User: How can a nanobody grip a surface that mixes greasy and aromatic side chains with charged groups and exposed backbone? The target is a surface-adhesin protein E-like domain-containing protein from Nitrosomonadaceae.

Target sequence: MYRIILMALLTGISSHSMAELVEIGSDKSITIYADPATIQRIGSKVIMSEMGDFKSTNATGGKSFLSMRKQQEYECKDKQMRTLRINLYSGNMGRGELVHTDHQSRNWEPVSPGSYGDFLWRTACKKP

Starting nanobody: QVQLQESGGGSVQAGGSLRLSCVASGSTGSINIMDWYRQAPGKQRELVAGITSGGTALYGDFVKGRFTISRDNAKNTVYLQMDSLKPEDTAVYYCAASVFISGFKAKQYWGHGTQVTVSS

Predicted complex (target, then binder):
Amino acid sequence: MYRIILMALLTGISSHSMAELVEIGSDKSITIYADPATIQRIGSKVIMSEMGDFKSTNATGGKSFLSMRKQQEYECKDKQMRTLRINLYSGNMGRGELVHTDHQSRNWEPVSPGSYGDFLWRTACKKP
Amino acid sequence: QVQLQESGGGSVQAGGSLRLSCVASGSTGSINIMDWYRQAPGKQRELVAGITSGGTALYGDFVKGRFTISRDNAKNTVYLQMDSLKPEDTAVYYCAASVFISGFKAKQYWGHGTQVTVSS
Repeated sequence: MYRIILMALLTGISSHSMAELVEIGSDKSITIYADPATIQRIGSKVIMSEMGDFKSTNATGGKSFLSMRKQQEYECKDKQMRTLRINLYSGNMGRGELVHTDHQSRNWEPVSPGSYGDFLWRTACKKP
Repeated sequence: QVQLQESGGGSVQAGGSLRLSCVASGSTGSINIMDWYRQAPGKQRELVAGITSGGTALYGDFVKGRFTISRDNAKNTVYLQMDSLKPEDTAVYYCAASVFISGFKAKQYWGHGTQVTVSS
């Protein structure tokens, strides 16, 4: 009895919405997606994850990866963004093993019109 | 390396409709985002709508469901269907096409604009 209930609770706890990834753009190497389900609003700032899905294998430190998930922060009062964290995955679309994590927050960077960061910023800073 | 040509502008009574088109030529396979901007006399240029190559659309707050952006990748054409037009929609409408350089920068290409005039 308790083991069946615990398994149901664990599946409920691990449910994140992966179905709402929004494609932002693509080139020969990578497709960029926004993940609006991860939006957290903190005053004038927004945290939202993006997914970068590679079309061919990349390597870092002797390990192969096919996708990255970046936790990004956006300033909605002034068009700026920065990366807070980068996770690299062995499979496409965040599948497989986590092969590397970069925990170092980057500096704020201005975002010019028409960049993929611009469309990510529009997505993050759009009023609910 | 990308050339843009708008069409479909003109004069219409308030409450009317117009459909703008923008045809891209040149190195169109690299275009990631297509946007419509507008600029009224004495005002700053403002984003009306944008659409990704995958069909994701976003609109400026003032649109309020009155405009619809769409994209035909086979024809390298973006459209702006403008319904329930108001006098304050009077502006020159510009098409822009963007090619990504980085997450923070792009090369943008601009059309020459098409005039939209809405009479009260």

Expert: It has to cover nonpolar patches while offering partners to any polar groups it buries. Every structure and binding outcome here is predicted from models of the complex, not measured. Numbering runs sequentially along each chain, without an antibody scheme. Each design is compared with the template, the best design so far, and substitutions always refer to the binder.

User: What does K105N do in CDR3?

Expert: Predicted binding is weaker. K105 only grazes target S112 and S115, and asparagine makes no lasting contact. Lysine's reach or charge may help, though such faint contacts explain little.

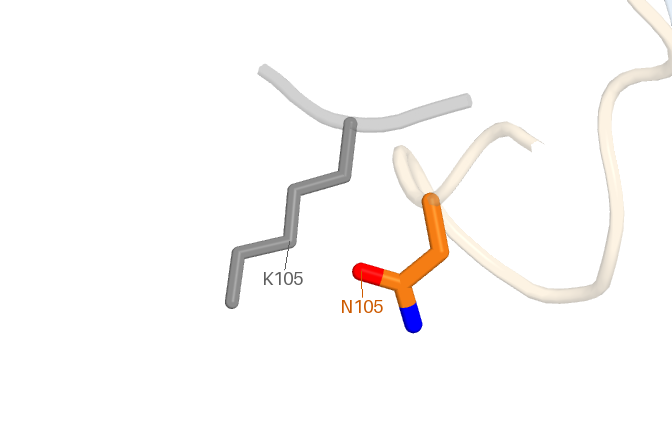
K105N, with no target residue close enough to draw; close-ups show old side chains in gray, new ones in orange and target residues in blue. Throughout, dashed lines are the polar contacts of just the one model drawn; the text counts only contacts that most of the models share.

User: And D35S in CDR1?

Expert: It weakens predicted binding. D35 forms a salt bridge with target R122, whereas the serine design has no reliable placement on the target. Serine is shorter and neutral, so losing the charge pair is the likely cause.

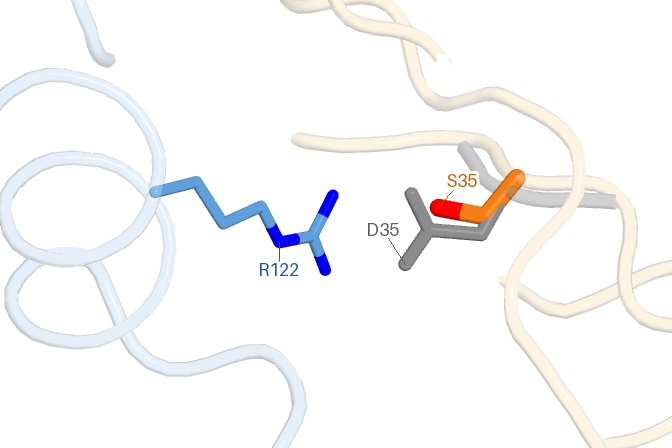
D35S beside target R122, with the variant laid onto the earlier design's pose.

User: What about T56I in CDR2?

Expert: Predicted binding is much weaker. T56 rests against target V22 and hydrogen-bonds to the backbone of E23, on a strand. With isoleucine, the arrangement of the complex is uncertain. It keeps threonine's branching but lacks the hydroxyl, suggesting that nonpolar contact alone is insufficient here.

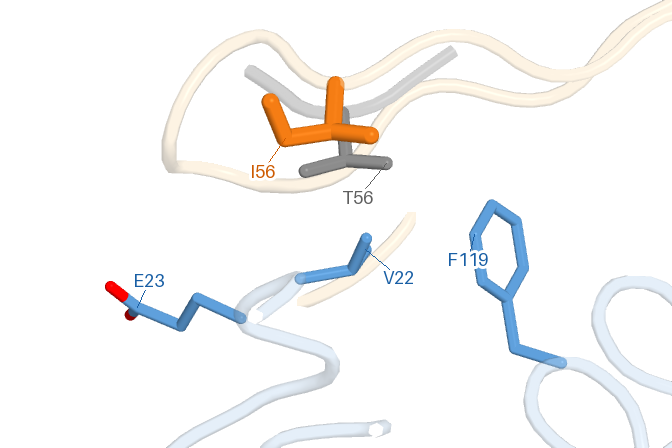
T56I with target V22, E23 and F119.

User: How does Q108V fare in CDR3?

Expert: Much weaker binding is predicted. Q108 lies against P113 in a target loop, and the valine design finds no dependable binding position. A short, branched side chain may fail to reach the proline as glutamine does.

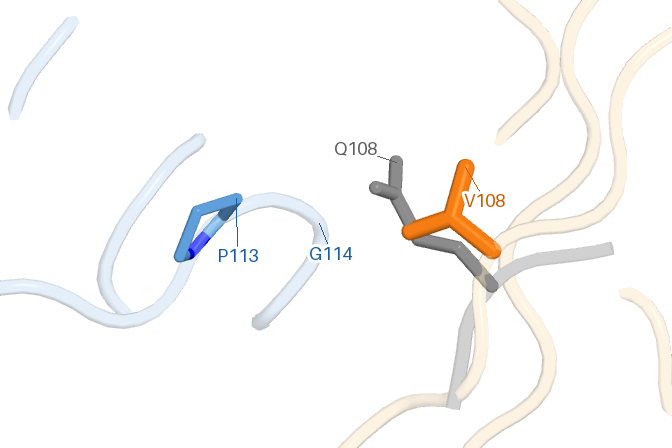
Q108V near target P113 and G114.

User: What happens with S102L, also in CDR3?

Expert: This design has weaker predicted binding. S102 just brushes target S115 and Y116, and the leucine version cannot be placed with confidence. Those light contacts leave the loss unexplained.

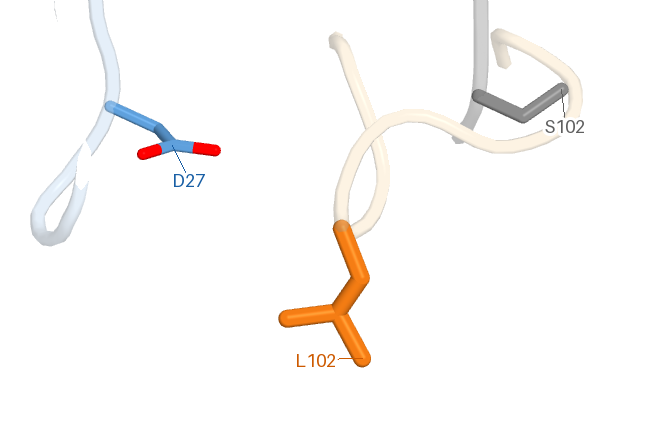
S102L near target D27, with the variant laid onto the earlier design's pose.

User: And I33F in CDR1?

Expert: Predicted binding becomes far weaker. I33 sits against F119 on the target helix. Phenylalanine could in principle pair with that ring, but no convincing complex emerges. The space may suit isoleucine's compact shape better.

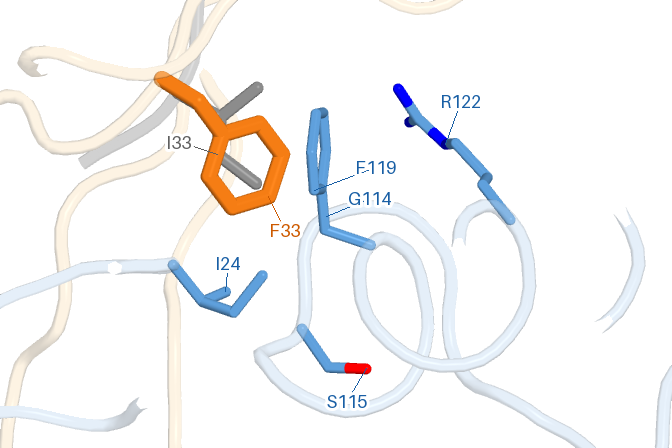
I33F among target I24, G114, S115, F119 and R122.

User: What does S53H do in CDR2?

Expert: Predicted binding is stronger, and this design becomes the template. Neither serine nor histidine touches the target consistently, so the contacts do not account for the gain.

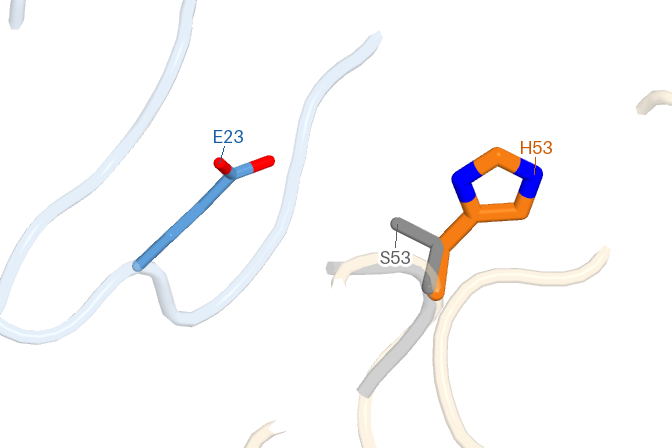
S53H near target E23.

User: What about I33Y, D35P, L58R and K105R together?

Expert: The combination gives much weaker predicted binding and no trustworthy pose. In the template, I33 meets target F119, D35 pairs with R122, L58 covers F119, R122 and T123, and K105 skims S112 and S115. Proline removes the acid, while arginine at 58 could put a positive charge beside target R122. Both are plausible problems, but no single substitution can be blamed.

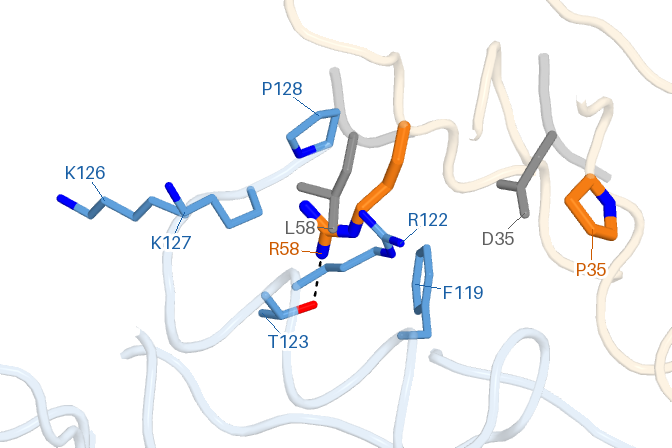
L58R and D35P with target F119, R122, T123, K126, K127 and P128.

User: How does Q108W compare with the template?

Expert: Its predicted binding is far weaker. Q108 here contacts target P113 and G114, while tryptophan leaves the docking unresolved. Since smaller valine and larger tryptophan both lose ground, glutamine's slender, flexible shape or polar tip probably matters.

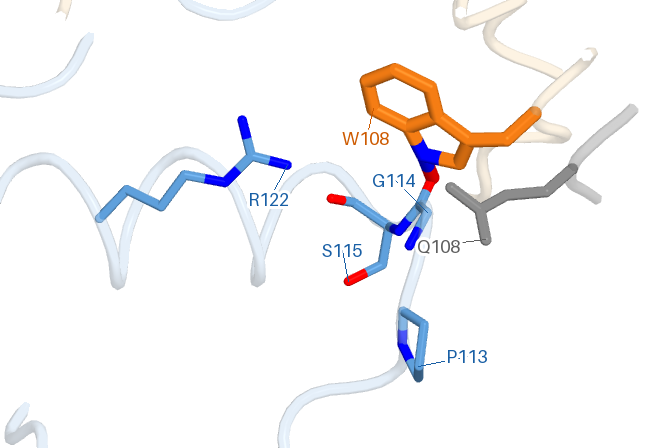
Q108W with target P113, G114, S115 and R122.

User: And I33L, F100L, F104L and A106S as a set?

Expert: Binding is predicted to be much weaker. In the template, I33 touches target F119, F100 lies on G25, S115 and Y116, and A106 fits against G114 and S115. Binder F104 contacts target M81 and hydrogen-bonds through its backbone to S112. The variant has no well-defined position. Reshaping several nonpolar contacts may spoil the fit, but the effects cannot be separated.

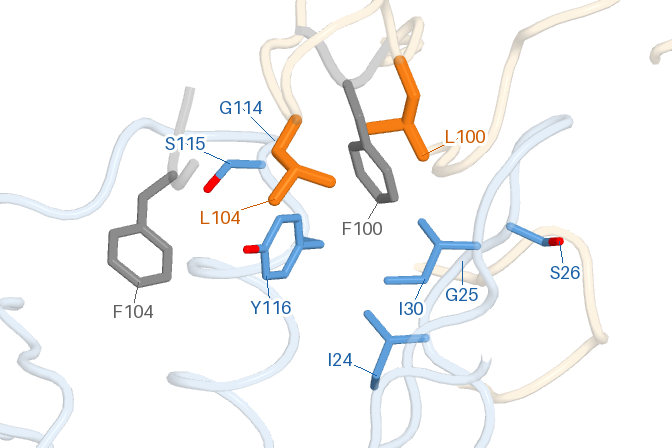
F104L and F100L with target I24, G25, S26, I30, G114, S115 and Y116, with the variant laid onto the earlier design's pose.

User: What comes of H53R, G54A, Y59D and F104G?

Expert: Together they give stronger predicted binding, and all four enter the template, with arginine replacing the earlier histidine. The three CDR2 positions previously had no persistent contacts. Now R53 grazes target S26, A54 rests on E23, and the backbone of D59 hydrogen-bonds to K126. G104 gives up phenylalanine's contacts with target M81 and S112, only brushing S115 and Y116, while binder S98 gains a hydrogen bond to the backbone of target G114. Broader CDR2 contact and a more flexible CDR3 may both contribute, but neither is isolated.

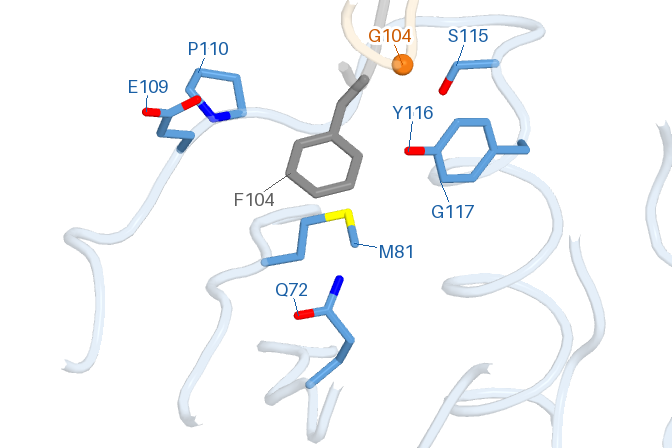
F104G with target Q72, M81, E109, P110, S115, Y116 and G117.

User: What does T52Y do in CDR2?

Expert: It makes predicted binding much weaker. T52 nestles against target I24 and F119, where strand and helix meet. With tyrosine, the model settles on no credible pose, probably because the ring is too large for that junction.

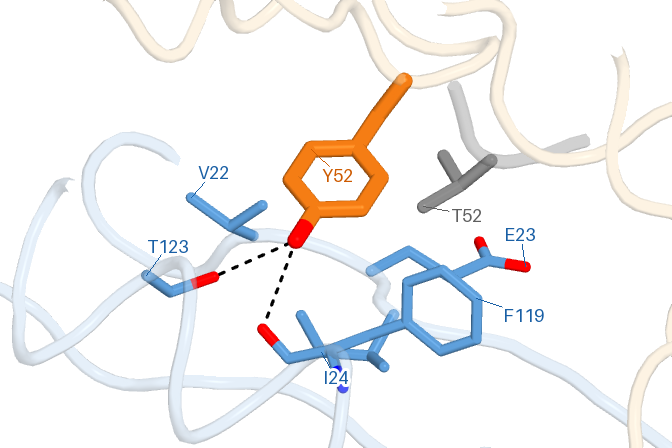
T52Y with target V22, E23, I24, F119 and T123.

User: And N32L in CDR1?

Expert: Far weaker binding is predicted. N32 touches target G25 and hydrogen-bonds to the backbone of S26, whereas the leucine design's placement is doubtful. Leucine is similar in size but has no amide, which points to a need for hydrogen bonding.

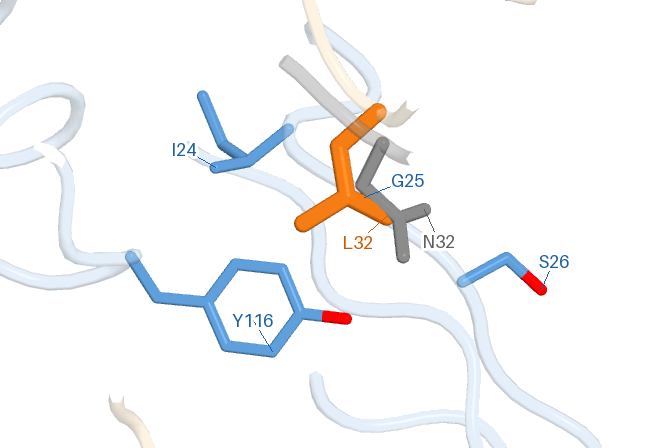
N32L with target I24, G25, S26 and Y116.

User: How does F100I fare in CDR3?

Expert: Predicted binding is stronger, so I100 joins the template. Phenylalanine contacts target I24, G25, S115 and Y116, and isoleucine keeps only S115 and Y116. Binder N32 trades its bond to the target S26 backbone for packing and a hydrogen bond with Y116. Binder D61 gains contact with target K127, while binder S98 loses its bond to G114. The smaller side chain may let its neighbors settle more favorably around Y116.

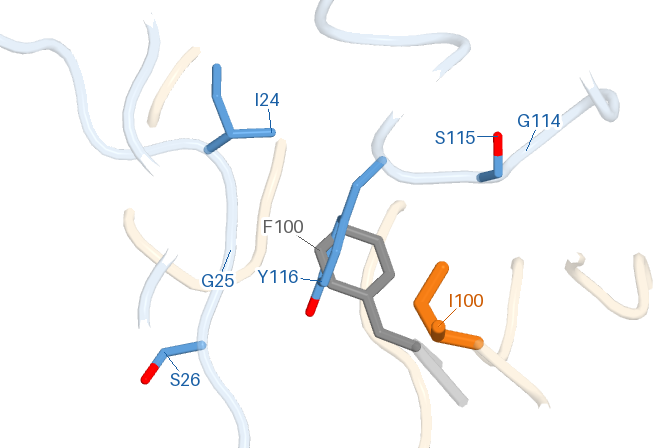
F100I with target I24, G25, S26, G114, S115 and Y116.

User: What does D35S do on this template?

Expert: Predicted binding is much weaker. The salt bridge to target R122 disappears, serine makes no stable contact, and the nanobody shifts. Binder N32 leaves target Y116 for G25 and the S26 backbone, and binder T56 loses its bond to E23. A new hydrogen bond from binder Y37 to the target G114 backbone does not appear to compensate. Both D35S designs suggest that the charge pair anchors the interface.

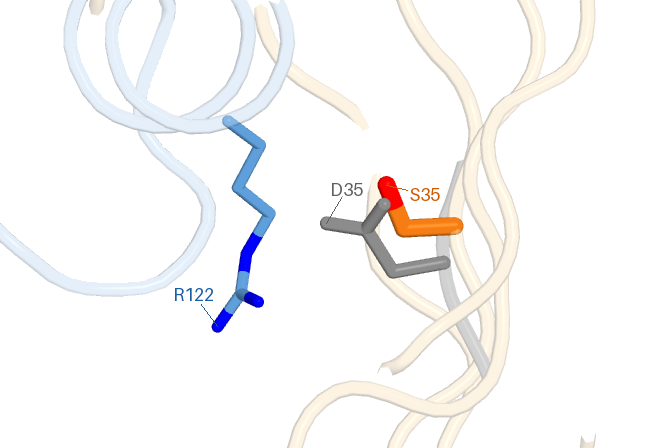
D35S beside target R122.

User: Which design is best overall, and what does this target want?

Expert: The best carries S53R, G54A, Y59D, F100I and F104G. Its predicted binding is much stronger than the starting nanobody's, and its interface is modeled with confidence.

Final sequence: QVQLQESGGGSVQAGGSLRLSCVASGSTGSINIMDWYRQAPGKQRELVAGITRAGTALDGDFVKGRFTISRDNAKNTVYLQMDSLKPEDTAVYYCAASVIISGGKAKQYWGHGTQVTVSS

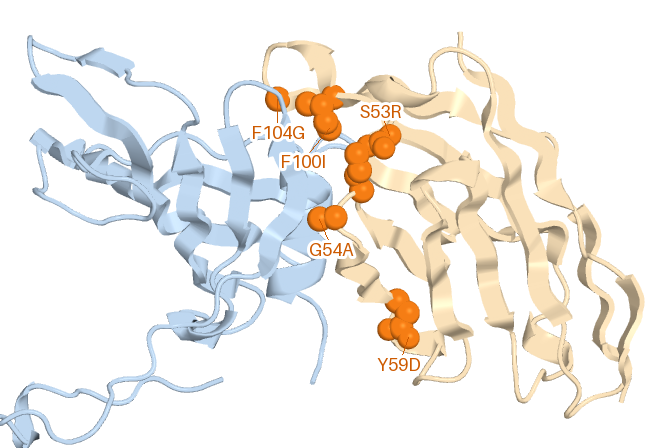
The whole final complex, with the target in pale blue, the binder in pale orange and side chains that differ from the start as orange spheres.

The predictions favor an acid at binder 35 facing target R122, and compact side chains, I33 and T52, against target F119, with binder L58 alongside. They favor hydrogen-bonding groups at binder 32 and 56, serving target Y116 and the E23 backbone. In CDR3, they prefer isoleucine to phenylalanine at 100, glutamine at 108 against target P113 and G114, and lysine to asparagine at 105. Binder A54 on target E23 and D59, which in the final model also forms a salt bridge with target K126, extend the interface, though their individual value is untested.

The changes to avoid, by these predictions, are removing the acid at 35, placing aromatic rings at 33, 52 or 108, and putting purely nonpolar side chains at 32, 56, 102 or 108.